Side-chain swaps in a nanobody against ribosomal protein L7/L12

The target was 50S ribosomal protein L7/L12 from Actinomycetes, possibly a single domain of it.

Target sequence: MADEYFLLVCDDVPHDVVLTDPGTRTLDVVHVIRRLTGLSLWHSKVLAVQVPAVILAGVPQEDAESAVTALRDAGAQAEARQQPEPDLLKP

Starting nanobody, numbered sequentially along the chain: EVQLVESGGGLVQPGGSLRLSCTTSTSVSSMIAIGWYRQAPGKQRELVASILKSGSLYYADSMKGRFTISRDNARNTVFLEMNNLTTEDTAVYYCNALVYIPRVGPQDYWGQGTQVTVSS

A model of the two together, with the target as the first chain:
């Protein structure tokens, strides 16, 4: 009962945000990455130059879509991808 | 949890050399970036050098020519060779890595730091 209710309430599938191309306004993209992730400026730049890069993982769909919009507004190409179901048999 | 353990710090005279090591609990070659920061007393922490997953190297301008970063993937260890040291290099040196954690995303990890003191 409680397990079934929990599944229904939490059926929002977690998403990943993937940066595929930083575009030509790389500094703007780096600052968006920093805001989204809380990482240092250096590590945000590292993600921007080593595409494809996962910027966020395991976030609600609405948050993933908002992040993709922010990255695209800064000139990047990015996608929100559904995170696969975890394999409960793996460590 | 990713753990980073620095060693090799100590007291050295000006003009001397030191080699710092950072041993990691996970594969160094899979890290998005790994490298070194330092923080002198009363100063902000600053990037010293970094190795990207691709193998590309970065050095802050103030360290160019004197410091060399390298890694030994088989031993999960990153090195910082520091030569021709001056008193201005006195600081705590920190190992720092950016690591992708499955289902969580890219995360920062820091070691506890190792003291380097350059003094007569």
């Amino acid at each position: 009962m409680a397990d079934e209710y929990f599944l229904l309430v939490c059926d929002d599938v977690p998403h990943d945000v993937v940066l595929t191309d930083p575009g030509t306004r790389t500094l703007d993209v780096v600052h968006v990455i920093r805001r989204l992730t809380g990482l240092s400026l250096w590590h945000s730049k590292v993600l921007a130059v080593q595409v494809p890069a996962v910027i966020l993982a395991g976030v609600p769909q609405e948050d993933a879509e908002s992040a993709v919009t922010a990255l695209r507004d800064a000139g990047a190409q990015a996608e929100a991808r559904q995170q696969p179901e975890p394999d409960l048999l793996k460590p | 949890e990713v753990q980073l353990v620095e060693s090799g710090g100590g007291l050295v005279q000006p003009g001397g050399s030191l080699r710092l090591s950072c041993t990691t609990s996970t594969s160094v070659s899979s890290m998005i970036a790994i490298g070194w920061y330092r923080q002198a007393p009363g100063k902000q922490r600053e990037l010293v050098a970094s190795i990207l997953k691709s193998g590309s190297l970065y050095y802050a301008d103030s360290m160019k020519g004197r410091f060399t970063i390298s890694r030994d993937n088989a031993r999960n260890t990153v090195f910082l060779e520091m030569n021709n040291l001056t008193t201005e290099d006195t600081a705590v040196y920190y190992c720092n890595a950016l690591v992708y954690i499955p289902r969580v995303g890219p995360q920062d990890y820091w070691g506890q730091g190792t003291q380097v003191t350059v003094s007569s």

Every structure and binding outcome below was computed, and none was measured.

(1) The starting nanobody served as the first reference. The swap p.Ser50Thr added a methyl group to a CDR2 serine that touched and hydrogen-bonded to Trp42, in a target helix. Predicted affinity fell sharply. Thr50 still touched the tryptophan but lost the hydrogen bond, while binder Arg103 lost its contacts with target Pro84 and Pro86. The branched side chain may have shifted how the nanobody sat.

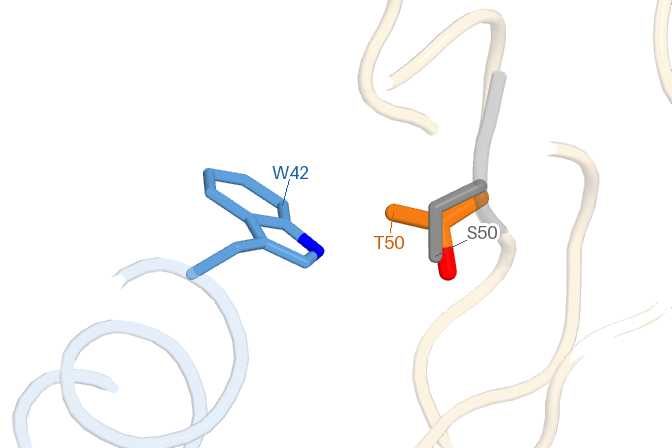
The p.Ser50Thr swap beside target Trp42, with the old side chain in gray, the new one in orange and the target in blue. These views use one predicted model apiece and draw its polar contacts as dashes; the text counts only contacts that most of the models share.

(2) This design combined p.Ile32Leu in CDR1 with p.Leu52Phe in CDR2. Ile32 had rested on target Leu47 and shared a backbone hydrogen bond with Gln50, while Leu52 lay against target Val46 and Gln50. The pair caused a large fall in predicted affinity. No reliable binding pose emerged, and although the larger ring might have crowded the helix, neither swap could be blamed individually.

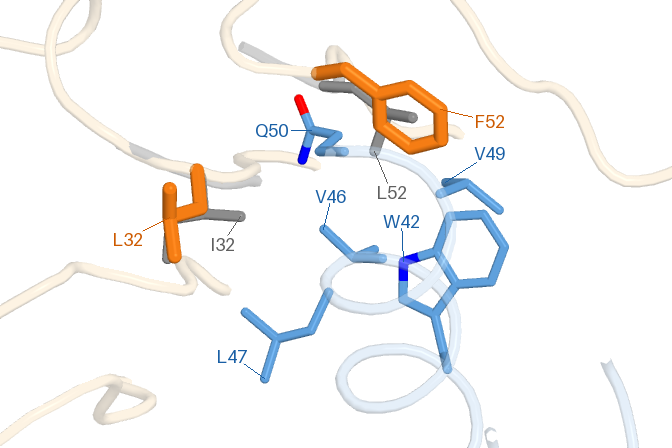
The p.Leu52Phe and p.Ile32Leu swaps with target Trp42, Val46, Leu47, Val49 and Gln50.

(3) In CDR3, p.Tyr100His replaced a ring that leaned on Val54, in a target strand. Predicted affinity fell. His100 made no consistent contact with the target, suggesting that the smaller, more polar ring gave up a nonpolar contact with nothing in this design to compensate.

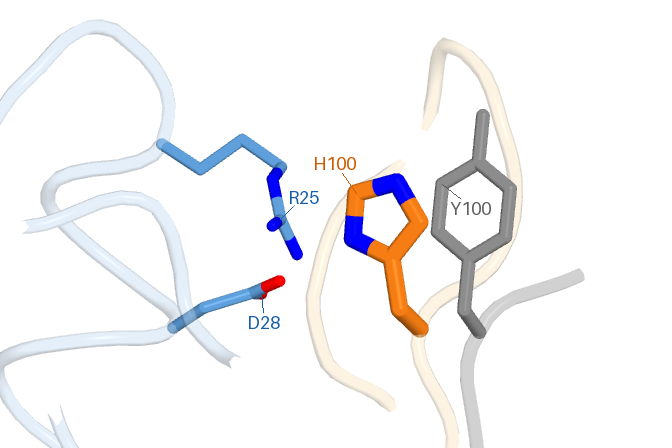
The p.Tyr100His swap with target Arg25 and Asp28, the old binder superimposed on the new pose.

(4) The swap p.Gly105Asp placed a charged side chain at a CDR3 glycine that only grazed target Ala57. A steep drop in predicted affinity followed. The complex could not be modelled with confidence; the loop may have needed the small size or backbone freedom of glycine.

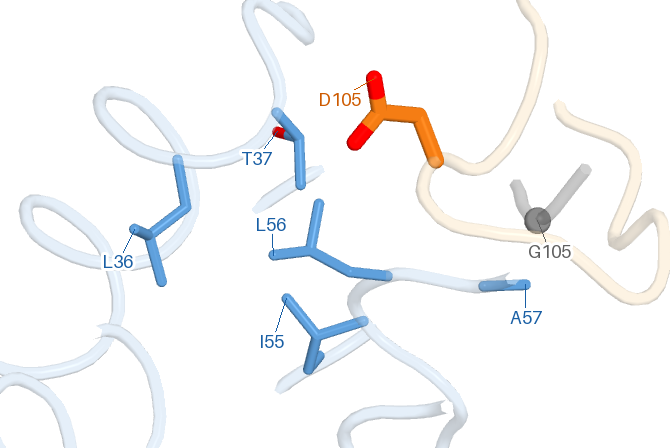
The p.Gly105Asp swap, overlaid on the earlier pose, with target Leu36, Thr37, Ile55, Leu56 and Ala57.

(5) Here p.Ile32Thr accompanied p.Arg103Asn. Ile32 had contacted target Leu47 and Gln50. Arg103, in CDR3, had lain along target loop residues Gln83 and Pro86, hydrogen-bonding to Gln83 and the Pro84 backbone. Predicted affinity fell far below that of the reference. The pose was uncertain, and although both swaps removed surface available for packing, their effects could not be separated.

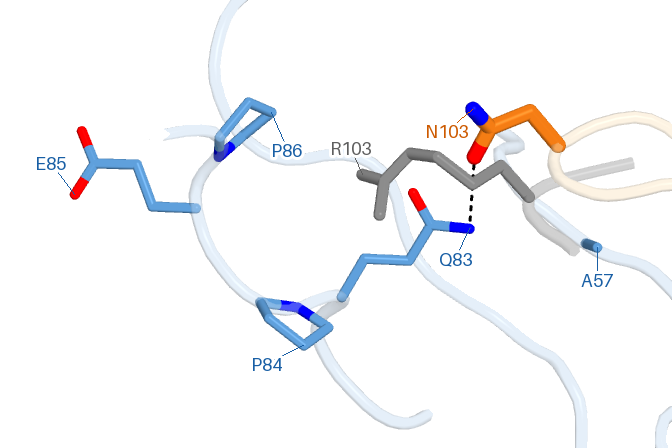
The p.Arg103Asn swap with target Ala57, Gln83, Pro84, Glu85 and Pro86.

(6) Two CDR3 swaps, p.Arg103Tyr and p.Asp108Arg, were made together. Arg103 had engaged the target loop from Gln83 to Pro86, and Asp108 had touched target Leu39 and hydrogen-bonded to His43. The design lost much of its predicted affinity. With no dependable pose to inspect, this result alone could not distinguish the effect of the new ring from that of the charge reversal.

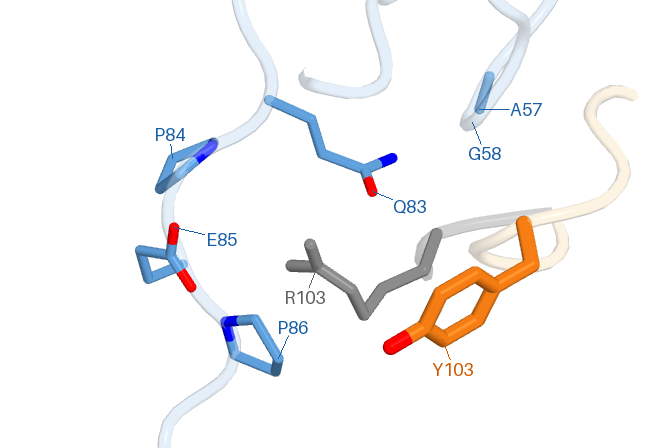
The p.Arg103Tyr swap, overlaid on the earlier pose, with target Ala57, Gly58 and Gln83 to Pro86.

(7) In CDR2, p.Tyr58Met exchanged a ring lying against target Trp42 for a flexible chain. Predicted affinity dropped markedly. Met58 still reached Trp42, so contact alone did not explain the result. A flat, rigid ring may have suited the indole better.

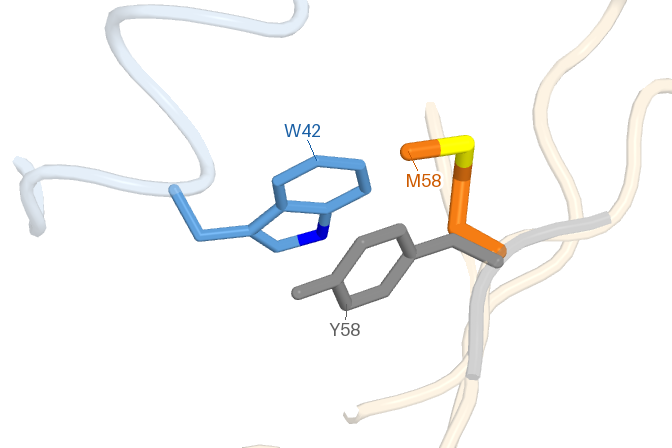
The p.Tyr58Met swap beside target Trp42.

(8) The swap p.Lys53His altered a CDR2 lysine that only brushed target Gln50. There was a large fall in predicted affinity. The nanobody could not be placed reliably, and the marginal original contact offered little explanation.

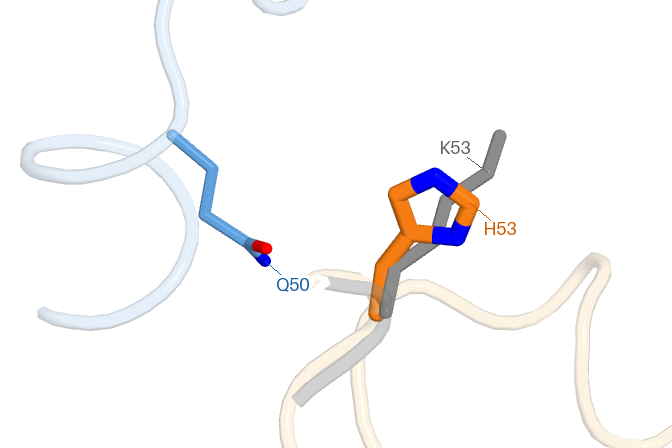
The p.Lys53His swap, overlaid on the earlier pose, beside target Gln50.

(9) With p.Pro106Ala, a methyl side chain replaced the CDR3 proline ring nestled among target Leu39, Leu47 and Ile55. Predicted affinity fell heavily, and the starting nanobody remained the reference. No trustworthy pose was obtained. Proline probably both filled this hydrophobic patch and stiffened the binder loop.

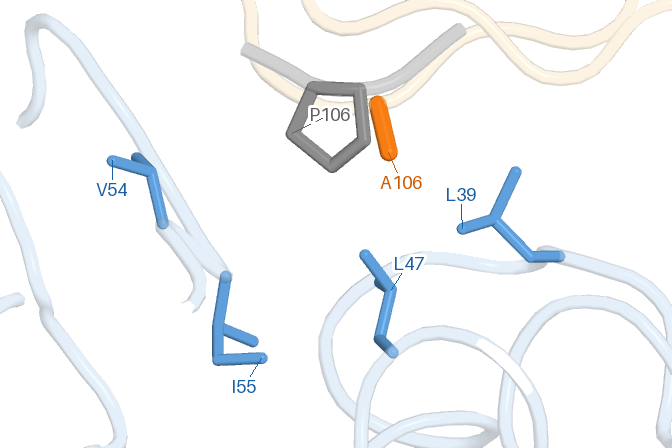
The p.Pro106Ala swap, overlaid on the earlier pose, with target Leu39, Leu47, Val54 and Ile55.

(10) This design carried p.Arg103Tyr alone, replacing the arginine that contacted target Gln83, Pro84 and Pro86. Predicted affinity rose, and the design became the reference. Tyr103 lay against Gln83 without either of the arginine's hydrogen bonds, and binder Pro106 gained a contact with target Val54. A broad ring apparently suited this loop better than a flexible, charged chain. The comparison also implicated p.Asp108Arg in the fall of design 6.

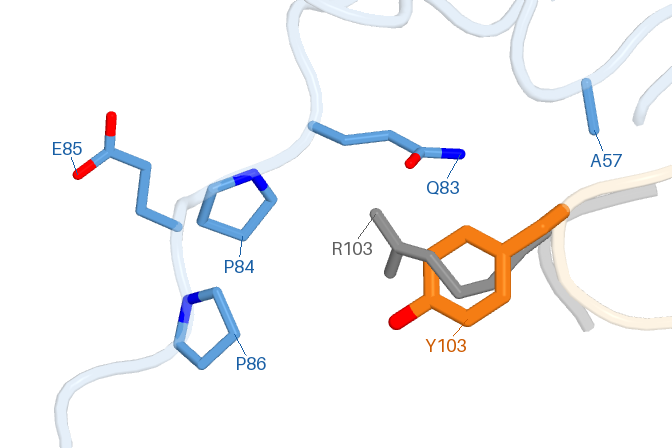
The p.Arg103Tyr swap with target Ala57, Gln83, Pro84, Glu85 and Pro86.

(11) The swaps p.Ile32Pro and p.Tyr100Asn were introduced together. Ile32 had met target Leu47 and Gln50, and Tyr100 had met target Val54. The pair raised predicted affinity, and both were carried into the new reference. Pro32 kept the backbone hydrogen bond with Gln50 but left Leu47, Asn100 had no stable target contact, and binder Leu98 gained one with target Val46. Proline may have steadied CDR1 enough to offset the lost packing, but neither swap was tested alone.

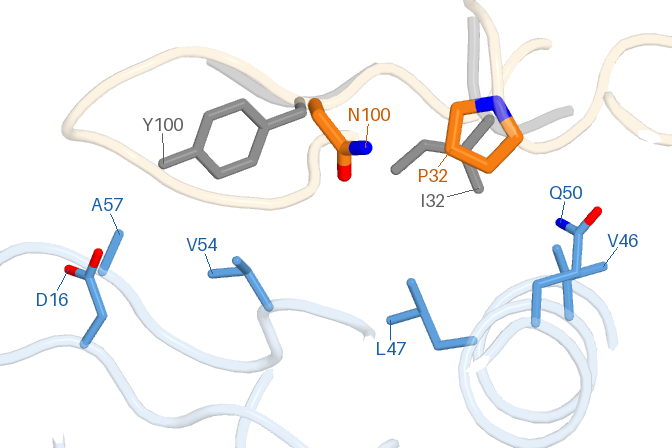
The p.Ile32Pro and p.Tyr100Asn swaps with target Asp16, Val46, Leu47, Gln50, Val54 and Ala57.

(12) Near the base of CDR3, p.Ala97Thr enlarged a residue that scarcely reached target His43. Predicted affinity fell steeply, and the swap was dropped. Thr97 was just as marginal to the interface, so the contacts gave no explanation. Its extra bulk might have disturbed the nanobody's own loop.

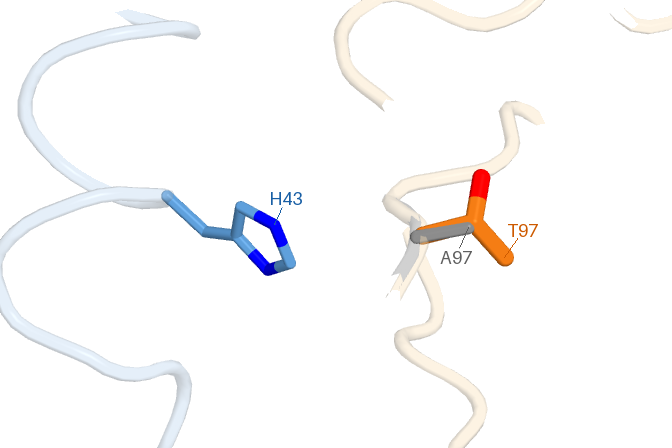
The p.Ala97Thr swap beside target His43.

(13) The swap p.Asp108Val removed the charge from the CDR3 residue that touched target Leu39 and hydrogen-bonded to His43. A rise in predicted affinity made this design the reference. Val108 gave up both interactions and instead packed against His43, while binder Ser50 lost its hydrogen bond to target Trp42. A compact nonpolar group may have been easier to bury here than either aspartate or the arginine of design 6.

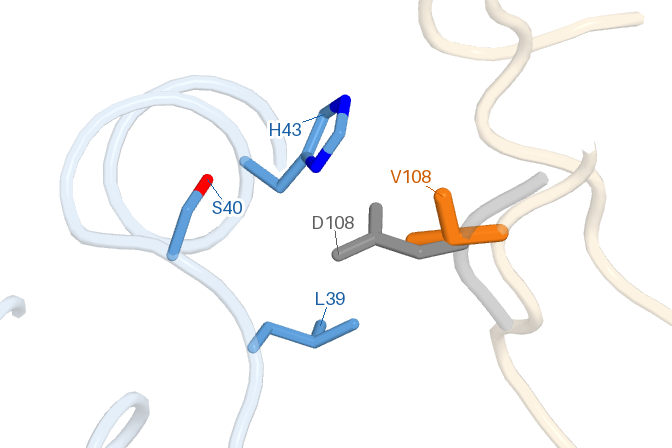
The p.Asp108Val swap with target Leu39, Ser40 and His43.

(14) With p.Tyr103Phe, the hydroxyl was removed from a CDR3 ring that by then covered target Gln83, Pro84 and Pro86. Predicted affinity was essentially unchanged, and the reference kept tyrosine. Phe103 touched Gln83 and Pro86, and binder Ser54 gained a hydrogen bond to target Gln50. The ring therefore seemed to matter more than its hydroxyl.

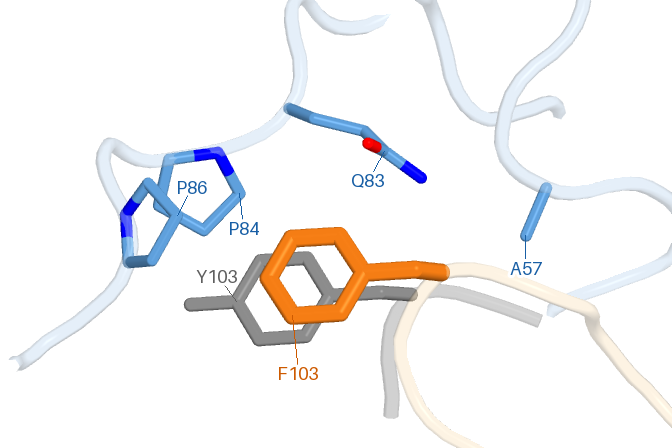
The p.Tyr103Phe swap with target Ala57, Gln83, Pro84 and Pro86.

(15) In CDR3, p.Leu98Thr shortened a side chain seated among target Leu39, His43, Val46 and Leu47. Predicted affinity fell by a wide margin, so leucine stayed. The design had no convincing pose. Threonine was probably too short and polar for this largely hydrophobic surface.

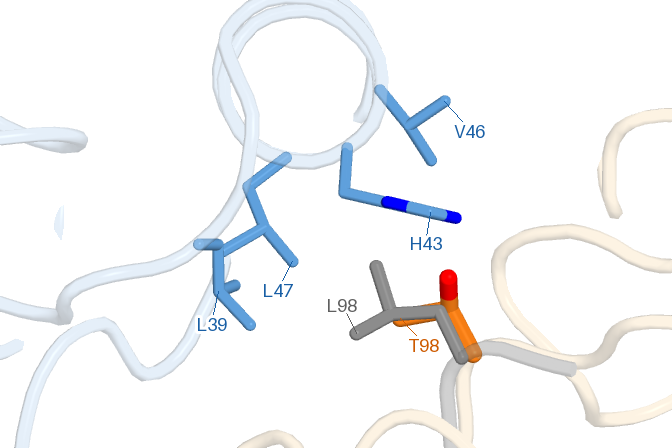
The p.Leu98Thr swap with target Leu39, His43, Val46 and Leu47.

(16) The swap p.Ser50Phe put an aromatic ring at the CDR2 serine, which now touched target Trp42 without a hydrogen bond. Predicted affinity held about level, and the reference was retained. Phe50 also lay against Trp42. Size alone thus seemed unlikely to explain design 1, where branching near the backbone may have mattered, although the two swaps were made in different backgrounds.

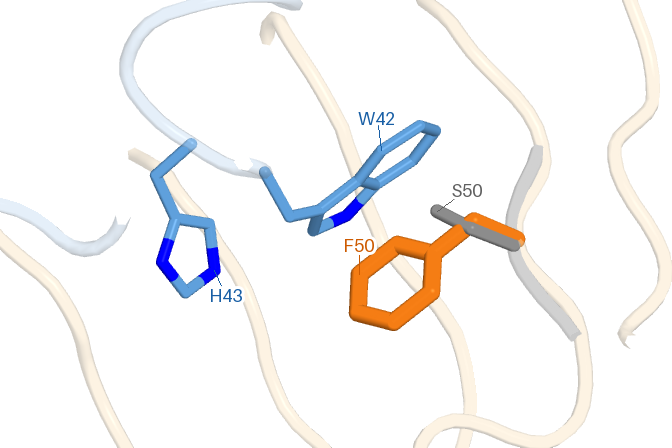
The p.Ser50Phe swap with target Trp42 and His43.

Design 13 was the best overall, carrying p.Ile32Pro, p.Tyr100Asn, p.Arg103Tyr and p.Asp108Val. Its predicted affinity was far above that of the starting nanobody, and its interface was modelled with confidence.

Final sequence: EVQLVESGGGLVQPGGSLRLSCTTSTSVSSMPAIGWYRQAPGKQRELVASILKSGSLYYADSMKGRFTISRDNARNTVFLEMNNLTTEDTAVYYCNALVNIPYVGPQVYWGQGTQVTVSS

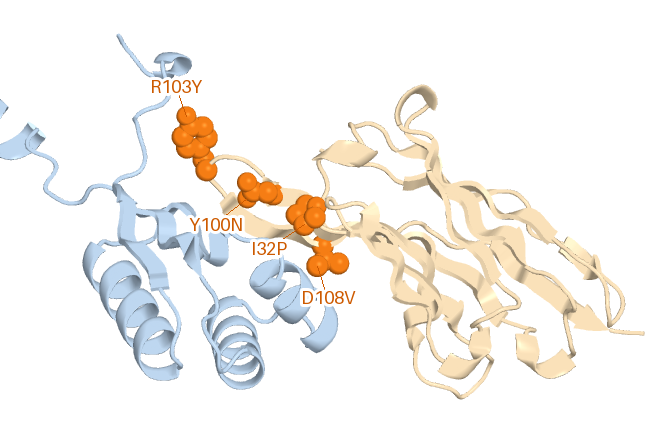
The whole final complex, with the target in pale blue, the binder in pale orange and side chains that differ from the start as orange spheres.

Overall, the predictions favored nonpolar coverage of the target helix and its neighboring strand. Binder Leu98 and Pro106 together covered target Leu39, His43, Val46, Leu47 and Ile55, and neither tolerated the smaller residue tried. Target Trp42 was surrounded by binder Leu47, Ser50, Leu52 and Tyr58, with tyrosine preferred to methionine at 58. An aromatic ring was favored at binder position 103, against the target loop from Gln83 to Pro86, as was a compact nonpolar residue at 108, against target His43. Binder Pro32 and Asn100 were supported only as a pair. The modelled polar anchors were a hydrogen bond from binder Asn96 to target His43 and backbone hydrogen bonds linking binder Pro32, Lys53 and Ser54 to target Gln50.

The predictions disfavored threonine at binder positions 50, 97 and 98, histidine at 53 and 100, aspartate at 105 and, by inference, arginine at 108. They also favored keeping binder Lys53, Ala97 and Gly105, where light contact with the target did not mean that a residue could be freely replaced.